# Shaping a minibinder for a bacterial DUF2007 domain-containing protein

Target sequence, possibly one domain of the full protein: MPFCPQCRYEYQAGLRRCPDCDIELVDELSPEAQLPPSGPLVTVYIAQDMLEANVVKTFLEEAQIEAFIGYDMGSAYPIGPVEVRVAETHAEEARELIAGFLQAEP

Starting binder, 68 residues: DNNFDFFFFMDFEEFMRRIRWLFERVERFVERVMKKTSDPKKLERARRIAEAIRRFLREAFEEYRRRR

Here is the predicted structure of the unmutated complex.
């Protein structure tokens, strides 16, 4: 049963491309979509608060980049800057996407 | 995460300023995509992204209000 790796919808046997995403279907969903990021996590954005951090995380994940919100500094302090991290292999792409998403100019 | 605990420490004026700013960023993102392309697939993807973010922001807003 072929699946779209982007929208994860199952299609009829014999279909070769996802009609919604226009990408090649796979016989089963890639484990990479469910695997932890390869390599170390690196910070790609520092948000002012959890609202912003979650928005950036949502944006990256919709763009197929798994993202993690980090505050593991051993602090009991829930307030302050919040790091958004991705696998090093996605860091350059993530930074470019975030800059384009959050740029001030229309 | 789906846990909204952190922003409950924000005062109302700060919370409203931040959430309004984020809604504006989403609208600017959609506007930029619409200016760059007429491709229906790319437009729909941008709309899905915006909808996911708006849903998060709306849930955060409702939870903040409920906690007050």
């Amino acid at each position: 049963m072929p699946f779209c790796p982007q929208c994860r919808y199952e299609y009829q046997a014999g279909l070769r491309r996802c009609p919604d995403c226009d990408i090649e279907l796979v016989d089963e969903l890639s484990p990479e979509a469910q695997l932890p990021p390869s390599g170390p996590l690196v910070t790609v954005y520092i948000a002012q608060d959890m609202l912003e951090a979650n928005v950036v995380k949502t944006f990256l994940e919709e763009a197929q980049i798994e993202a993690f919100i980090g505050y593991d500094m051993g602090s009991a302090y829930p307030i302050g800057p919040v790091e958004v991290r991705v696998a090093e292999t996605h860091a350059e792409e993530a930074r470019e996407l975030i800059a384009g998403f959050l740029q001030a100019e229309p | 995460d789906n846990n909204f605990d952190f922003f409950f420490f924000m005062d109302f004026e700060e919370f409203m300023r931040r959430i309004r700013w984020l809604f504006e960023r989403v609208e600017r993102f959609v506007e930029r995509v619409m200016k760059k392309t007429s491709d229906p697939k790319k437009l729909e993807r941008a709309r899905r992204i915006a909808e996911a973010i708006r849903r998060f922001l709306r849930e955060a807003f409702e939870e903040y209000r409920r906690r007050r």

The site centres on a target helix carrying L51, V55 and F59, with F101 and L102 nearby, just before the target's C-terminal tail. Binder helices 2 and 3 cover this largely nonpolar surface, while helix 1 sits at the L51 end.

Every structure and every effect on binding described here comes from computation rather than experiment. Each step makes several replacements in the baseline, the best design so far, so no outcome belongs to one replacement alone.

## The central patch and the target's tail

Step 1. In helix 2, R25 touches target L102 and hydrogen-bonds to the Q103 backbone, while F29 rests on target F59 and F101. In helix 3, F56 covers target L51, N54 and V55. What do R25I, F29L and F56H do?

Prediction: Binding weakens greatly, and no reliable bound arrangement emerges. Giving up two phenyl rings may leave the nonpolar patch poorly covered.

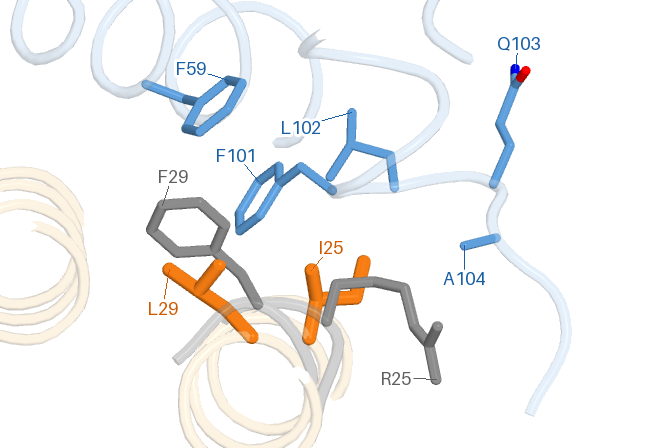
R25I and F29L near target F59, F101 and L102, with old side chains gray, new ones orange and target residues blue. The close-ups each come from a single predicted structure, whose polar contacts are dashed; some don't hold up in repeat predictions, and the text doesn't count them.

Step 2. F7 in helix 1 touches target L51, and R28 in helix 2 has no lasting contact. What follows from F7V and R28N?

Prediction: The pair is predicted to strengthen binding and becomes the baseline. V7 makes no steady contact, but binder N28 and R25 hydrogen-bond to the target's A104 backbone, and binder N28 and E31 meet target P106. A better hold on the tail may outweigh the lost ring.

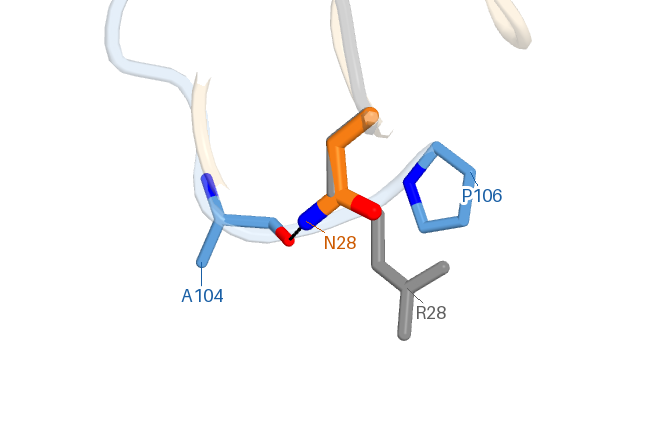
R28N beside target A104 and P106, with the old binder laid onto the new pose.

Step 3. E31 in helix 2 lies against target P106, and L57 in helix 3 against target V55. How do E31D and L57F fare?

Prediction: They weaken binding, so the baseline stays. F57 still meets target V55, but D31 hardly reaches target P106, and binder M10 leaves target D49. Aspartate may be too short, or the ring an awkward fit.

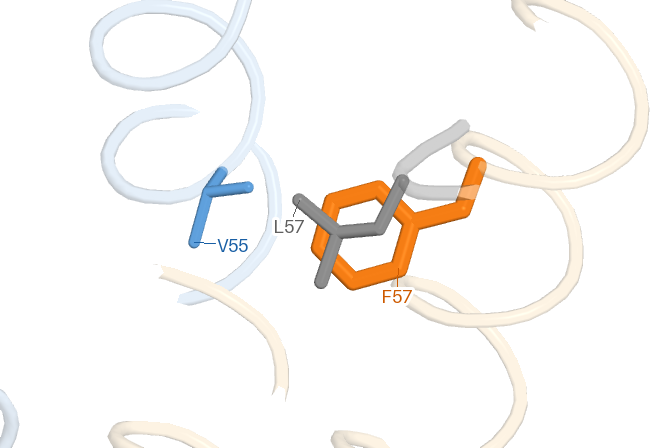
L57F beside target V55.

Step 4. F6 in helix 1 touches target M50 and L51. R32 in helix 2 hydrogen-bonds to the target backbone at G100, F101, Q103 and E105. I49 in helix 3 meets target F59 and E62. What about F6L, R32E and I49F?

Prediction: Much weaker binding is expected. L6 touches target M50 and Y71, and F49 adds target A63. E32 only rests on target A104, while binder N28 and E31 lose tail contacts. A negative charge plausibly suits the acidic tail poorly.

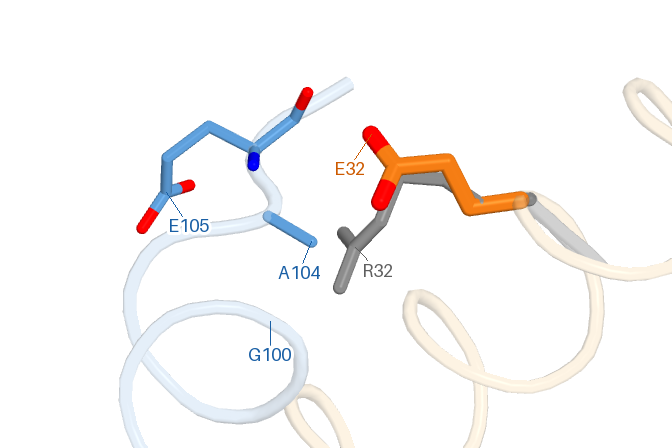
R32E near target G100, A104 and E105, with the old binder laid onto the new pose.

Step 5. F9 in helix 1 touches target Y77, K36 in helix 2 has no steady partner, and I53 in helix 3 sits among target V55, T58 and F101. What do F9M, K36L and I53V change?

Prediction: Binding weakens. M9 keeps target Y77, L36 stays free, and V53 trades target T58 for F59. Binder M10 loses contacts and N28 its hydrogen bond. Valine may underfill the centre of the interface.

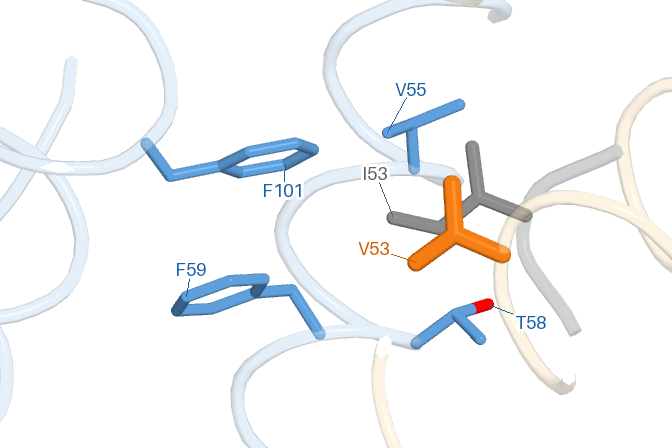
I53V among target V55, T58, F59 and F101.

Step 6. Along helix 2, L22 touches target L51, E52 and V55, while N28 and R32 hydrogen-bond to the tail. What comes of L22V, N28M and R32W?

Prediction: These replacements weaken binding. V22 no longer reaches target E52, and binder M10 and F15 leave target L51. M28 and W32 lie against the tail without the former hydrogen bonds. Added bulk there apparently cannot offset thinner packing around target L51.

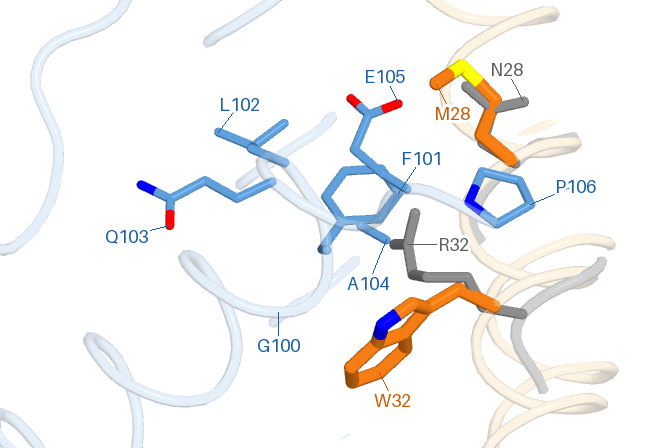
R32W and N28M along target residues G100 to P106.

Step 7. V26 in helix 2 grazes target F101, and L57 rests on target V55. What happens with the larger side chains of V26I and L57F?

Prediction: Weaker binding is expected. I26 still only grazes target F101. F57 keeps target V55, but its neighbour F56 loses it. Both steps containing L57F fare worse, suggesting that a second ring crowds this spot.

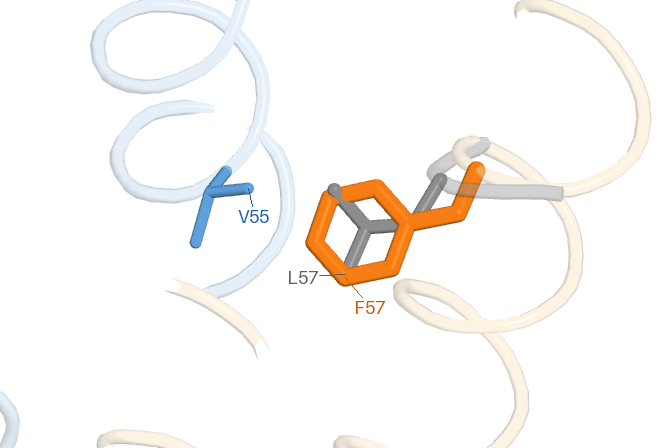
L57F next to target V55.

Step 8. Binder R25 touches target L102 and bonds to the A104 backbone, and F56 covers target L51, N54 and V55. Where do R25K and F56Y lead?

Prediction: Binding is about unchanged, and neither replacement is kept. K25 hydrogen-bonds to the target's L102 backbone. Y56 retains the ring's contacts and adds a hydrogen bond to target N54. Preserving the charge and the ring probably explains the tolerance, though the extra bond brings no evident net gain.

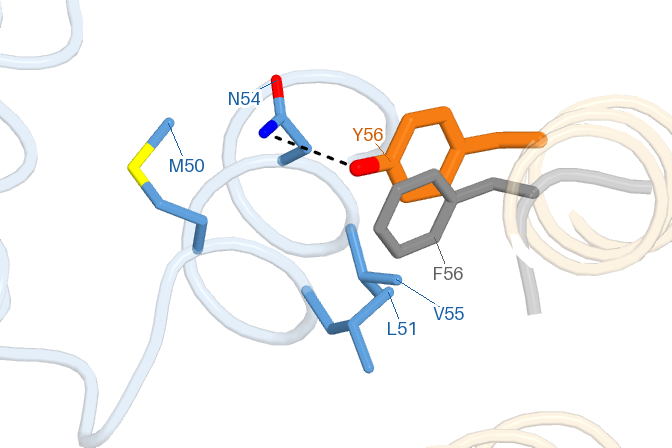
F56Y against target L51, N54 and V55.

Step 9. With R25 reaching target L102 and A104, and K36 lacking a steady contact, what do R25N and K36E do?

Prediction: They weaken binding. N25 touches target L102 and bonds to the Q103 backbone, while E36 stays free. Target E105 gains binder R17, R18 and W21 as partners, but target P106 loses binder N28 and E31. The tail seems to settle in a less favorable position.

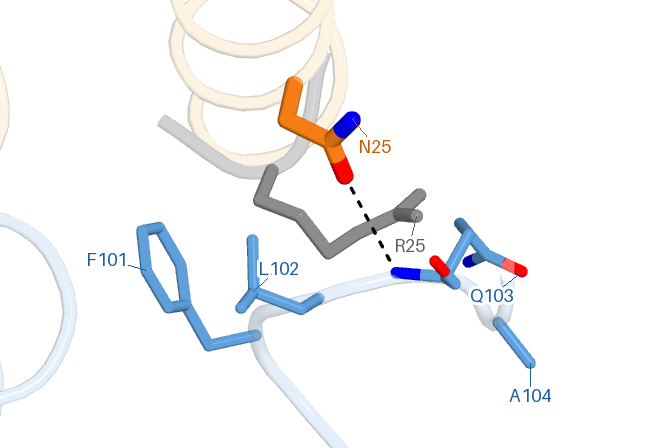
R25N near target L102, Q103 and A104.

## The target's central helix and flanking loops

Step 10. F15 in helix 2 leans on target L51, and L57 on target V55. What is the effect of F15M and L57P?

Prediction: Binding is expected to weaken sharply, and the binder cannot be placed with confidence. Proline lacks the backbone NH that a helix needs, so disruption of helix 3 is a likely cause.

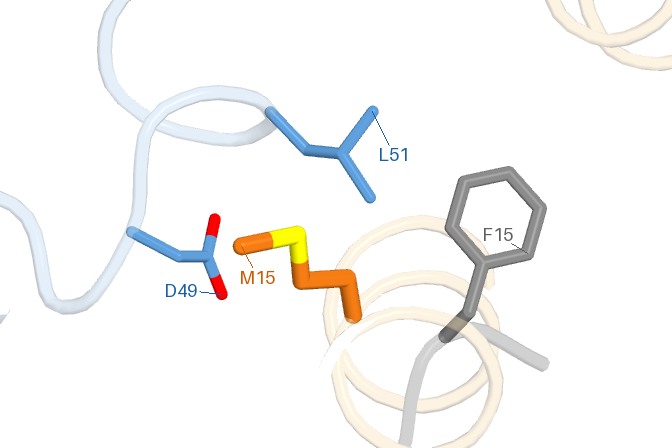
F15M near target D49 and L51, with the variant laid onto the earlier design's pose.

Step 11. N2, in the binder's opening loop, brushes target N54. N28 holds target A104 and P106, and F29 spans target F59 and F101. How do N2Q, N28R and F29M fare?

Prediction: Binding weakens, and the binder shifts on the target. Q2 and R28 have no steady contacts, and M29 keeps only target F101. Both the looser tail and the missing aromatic bridge may contribute.

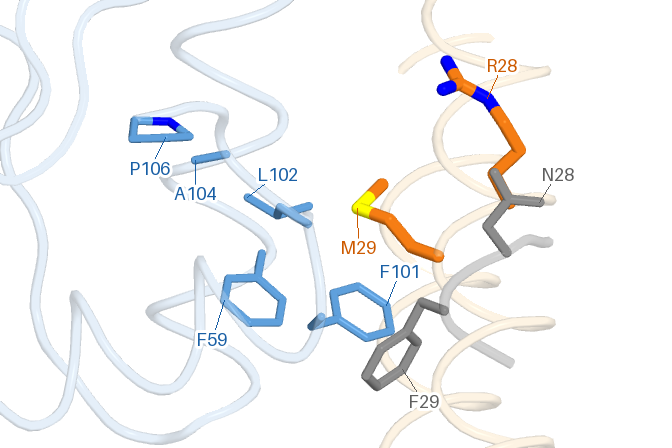
F29M and N28R near target F59, F101, A104 and P106.

Step 12. F9 touches target Y77, and F29 target F59 and F101. K42 in helix 3 lies on target Y9 and Y11, hydrogen-bonding to the latter. What about F9D, F29W and K42E?

Prediction: Binding barely changes, and the baseline stays. W29 keeps both aromatic partners, while D9 and E42 lose their contacts. Those loop contacts may matter little, or new packing by binder V26 and I53 may compensate.

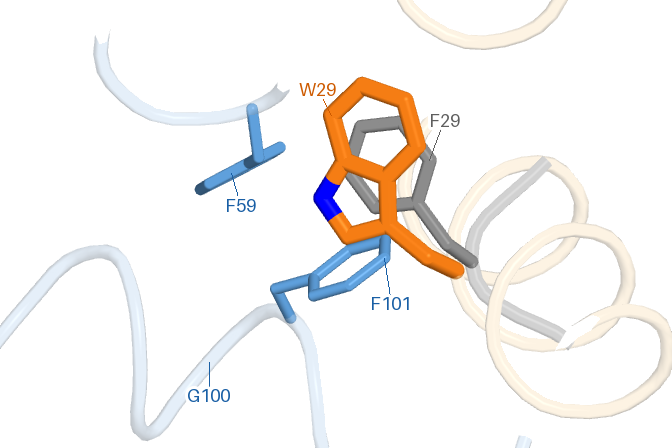
F29W beside target F59, G100 and F101.

Step 13. Starting again from F9 on target Y77 and K42 on target Y9 and Y11, what do F9W and K42L do?

Prediction: They leave binding much the same and are not carried forward. W9 moves to target P78, and L42 finds no lasting partner. This supports the inference that both positions are peripheral.

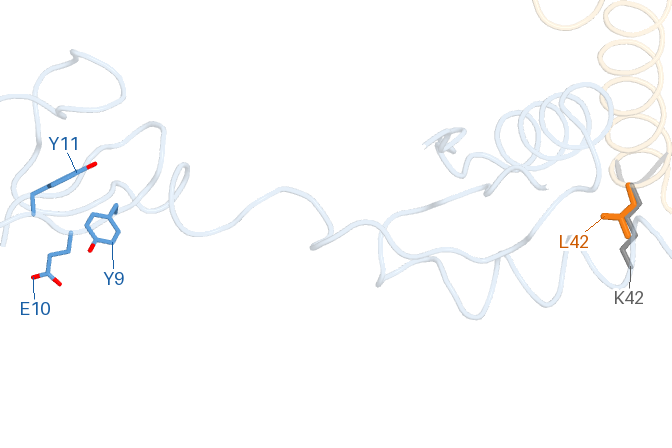
K42L near target Y9, E10 and Y11.

Step 14. F9 meets target Y77, F56 covers target L51, N54 and V55, and L57 shares target V55. What follows from F9P, F56H and L57V?

Prediction: A large weakening of binding is expected. P9 loses contact, H56 keeps only target N54, and V57 scarcely reaches target V55. Binder F6 and M10 also leave target L51. Smaller or more polar side chains probably uncover the patch, and proline may distort helix 1.

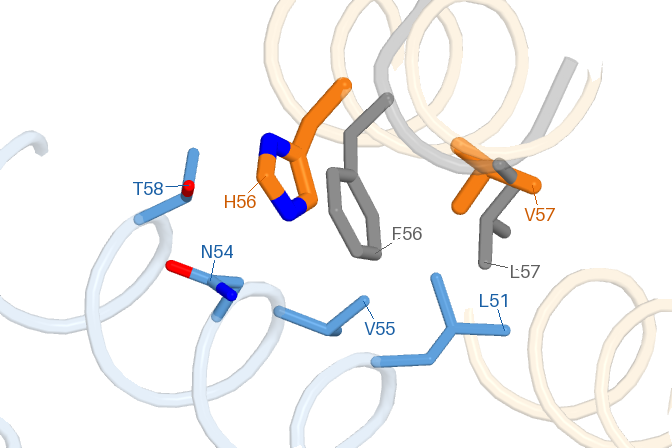
F56H and L57V near target L51, N54, V55 and T58.

Step 15. F6 rests on target M50 and L51, R25 on target L102 and A104, and L57 on target V55. What results from F6E, R25K and L57E?

Prediction: Binding weakens greatly. E6 moves to target I79, while K25 and E57 make only glancing contacts. Since R25K is tolerated in step 8, the likelier cause is placing carboxylates, which are costly to strip of water, against nonpolar surface.

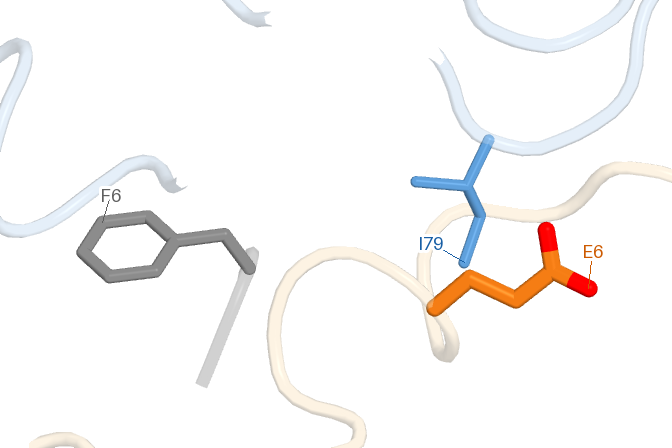
F6E near target I79, with the old binder laid onto the new pose.

## The rim at target F59 and the tail

Step 16. R32 hydrogen-bonds along the tail backbone, K42 contacts target Y9 and Y11, and I49 touches target F59 and E62. What do R32A, K42R and I49Q do?

Prediction: Together they are predicted to strengthen binding, and all three enter the baseline. Q49 keeps the packing and adds a hydrogen bond to the target's F59 backbone. A32 and R42 only brush the target, and binder R25 and N28 lose their bonds to target A104. However, binder V26, F29 and K35 gain contacts with target F101, A104 and P106, respectively. Glutamine may suit the partly polar rim, and alanine may let the tail lie closer to helix 2.

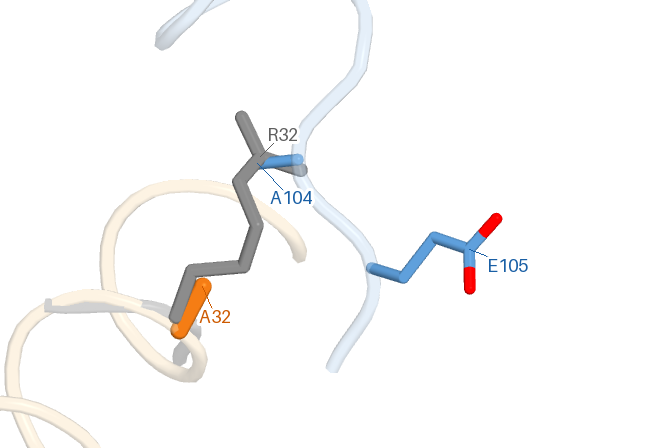
R32A near target A104 and E105, with the old binder laid onto the new pose.

Step 17. Binder N28 and E31 both rest against target P106. How do N28G and E31Q fare?

Prediction: The pair weakens binding. Both new residues barely reach target P106, and binder F29 loses target A104, although R25 gains hydrogen bonds to the target backbone. Glycine removes a supporting side chain and may also loosen helix 2.

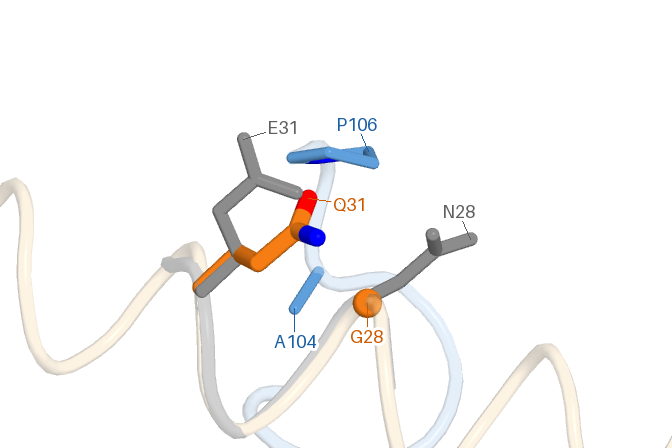
N28G and E31Q beside target A104 and P106.

## The whole interface

The best design comes from step 16. It carries F7V, R28N, R32A, K42R and I49Q, and is predicted to bind far more strongly than the starting binder, with a confidently modelled interface.

Final sequence: DNNFDFVFFMDFEEFMRRIRWLFERVENFVEAVMKKTSDPKRLERARRQAEAIRRFLREAFEEYRRRR

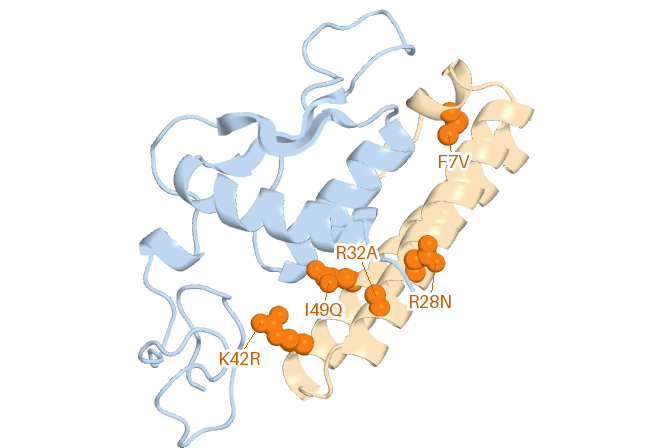
The final complex, with the target pale blue, the binder pale orange and side chains that differ from the start as orange spheres.

The predictions favor close nonpolar coverage of target L51, V55, F59 and F101, supplied by binder F6, M10, F15, L22, F29, I53, F56 and L57. Binder positions 29 and 56 appear to need large aromatic rings, with tryptophan and tyrosine tolerated, respectively. Leucine seems to fit at 22 and 57, and isoleucine at 53. These preferences are inferred from grouped replacements.

Around that core, the predictions favor polar side chains that also pack: Q49 beside target F59 and E62, and N28 and E31 against target P106, together with a small residue at binder position 32 and a long, positive one at 25. Binder R18 forms salt bridges with target D49 and E52, as binder R48 does with target E62, though neither is varied. Binder positions 9 and 42 look permissive.

The modelled results argue against proline in the helices, acidic residues at binder positions 6, 32 or 57, histidine at 56, a ring at 57, and shortened core side chains. Extra hydrogen bonds appear to be a poor exchange for lost packing.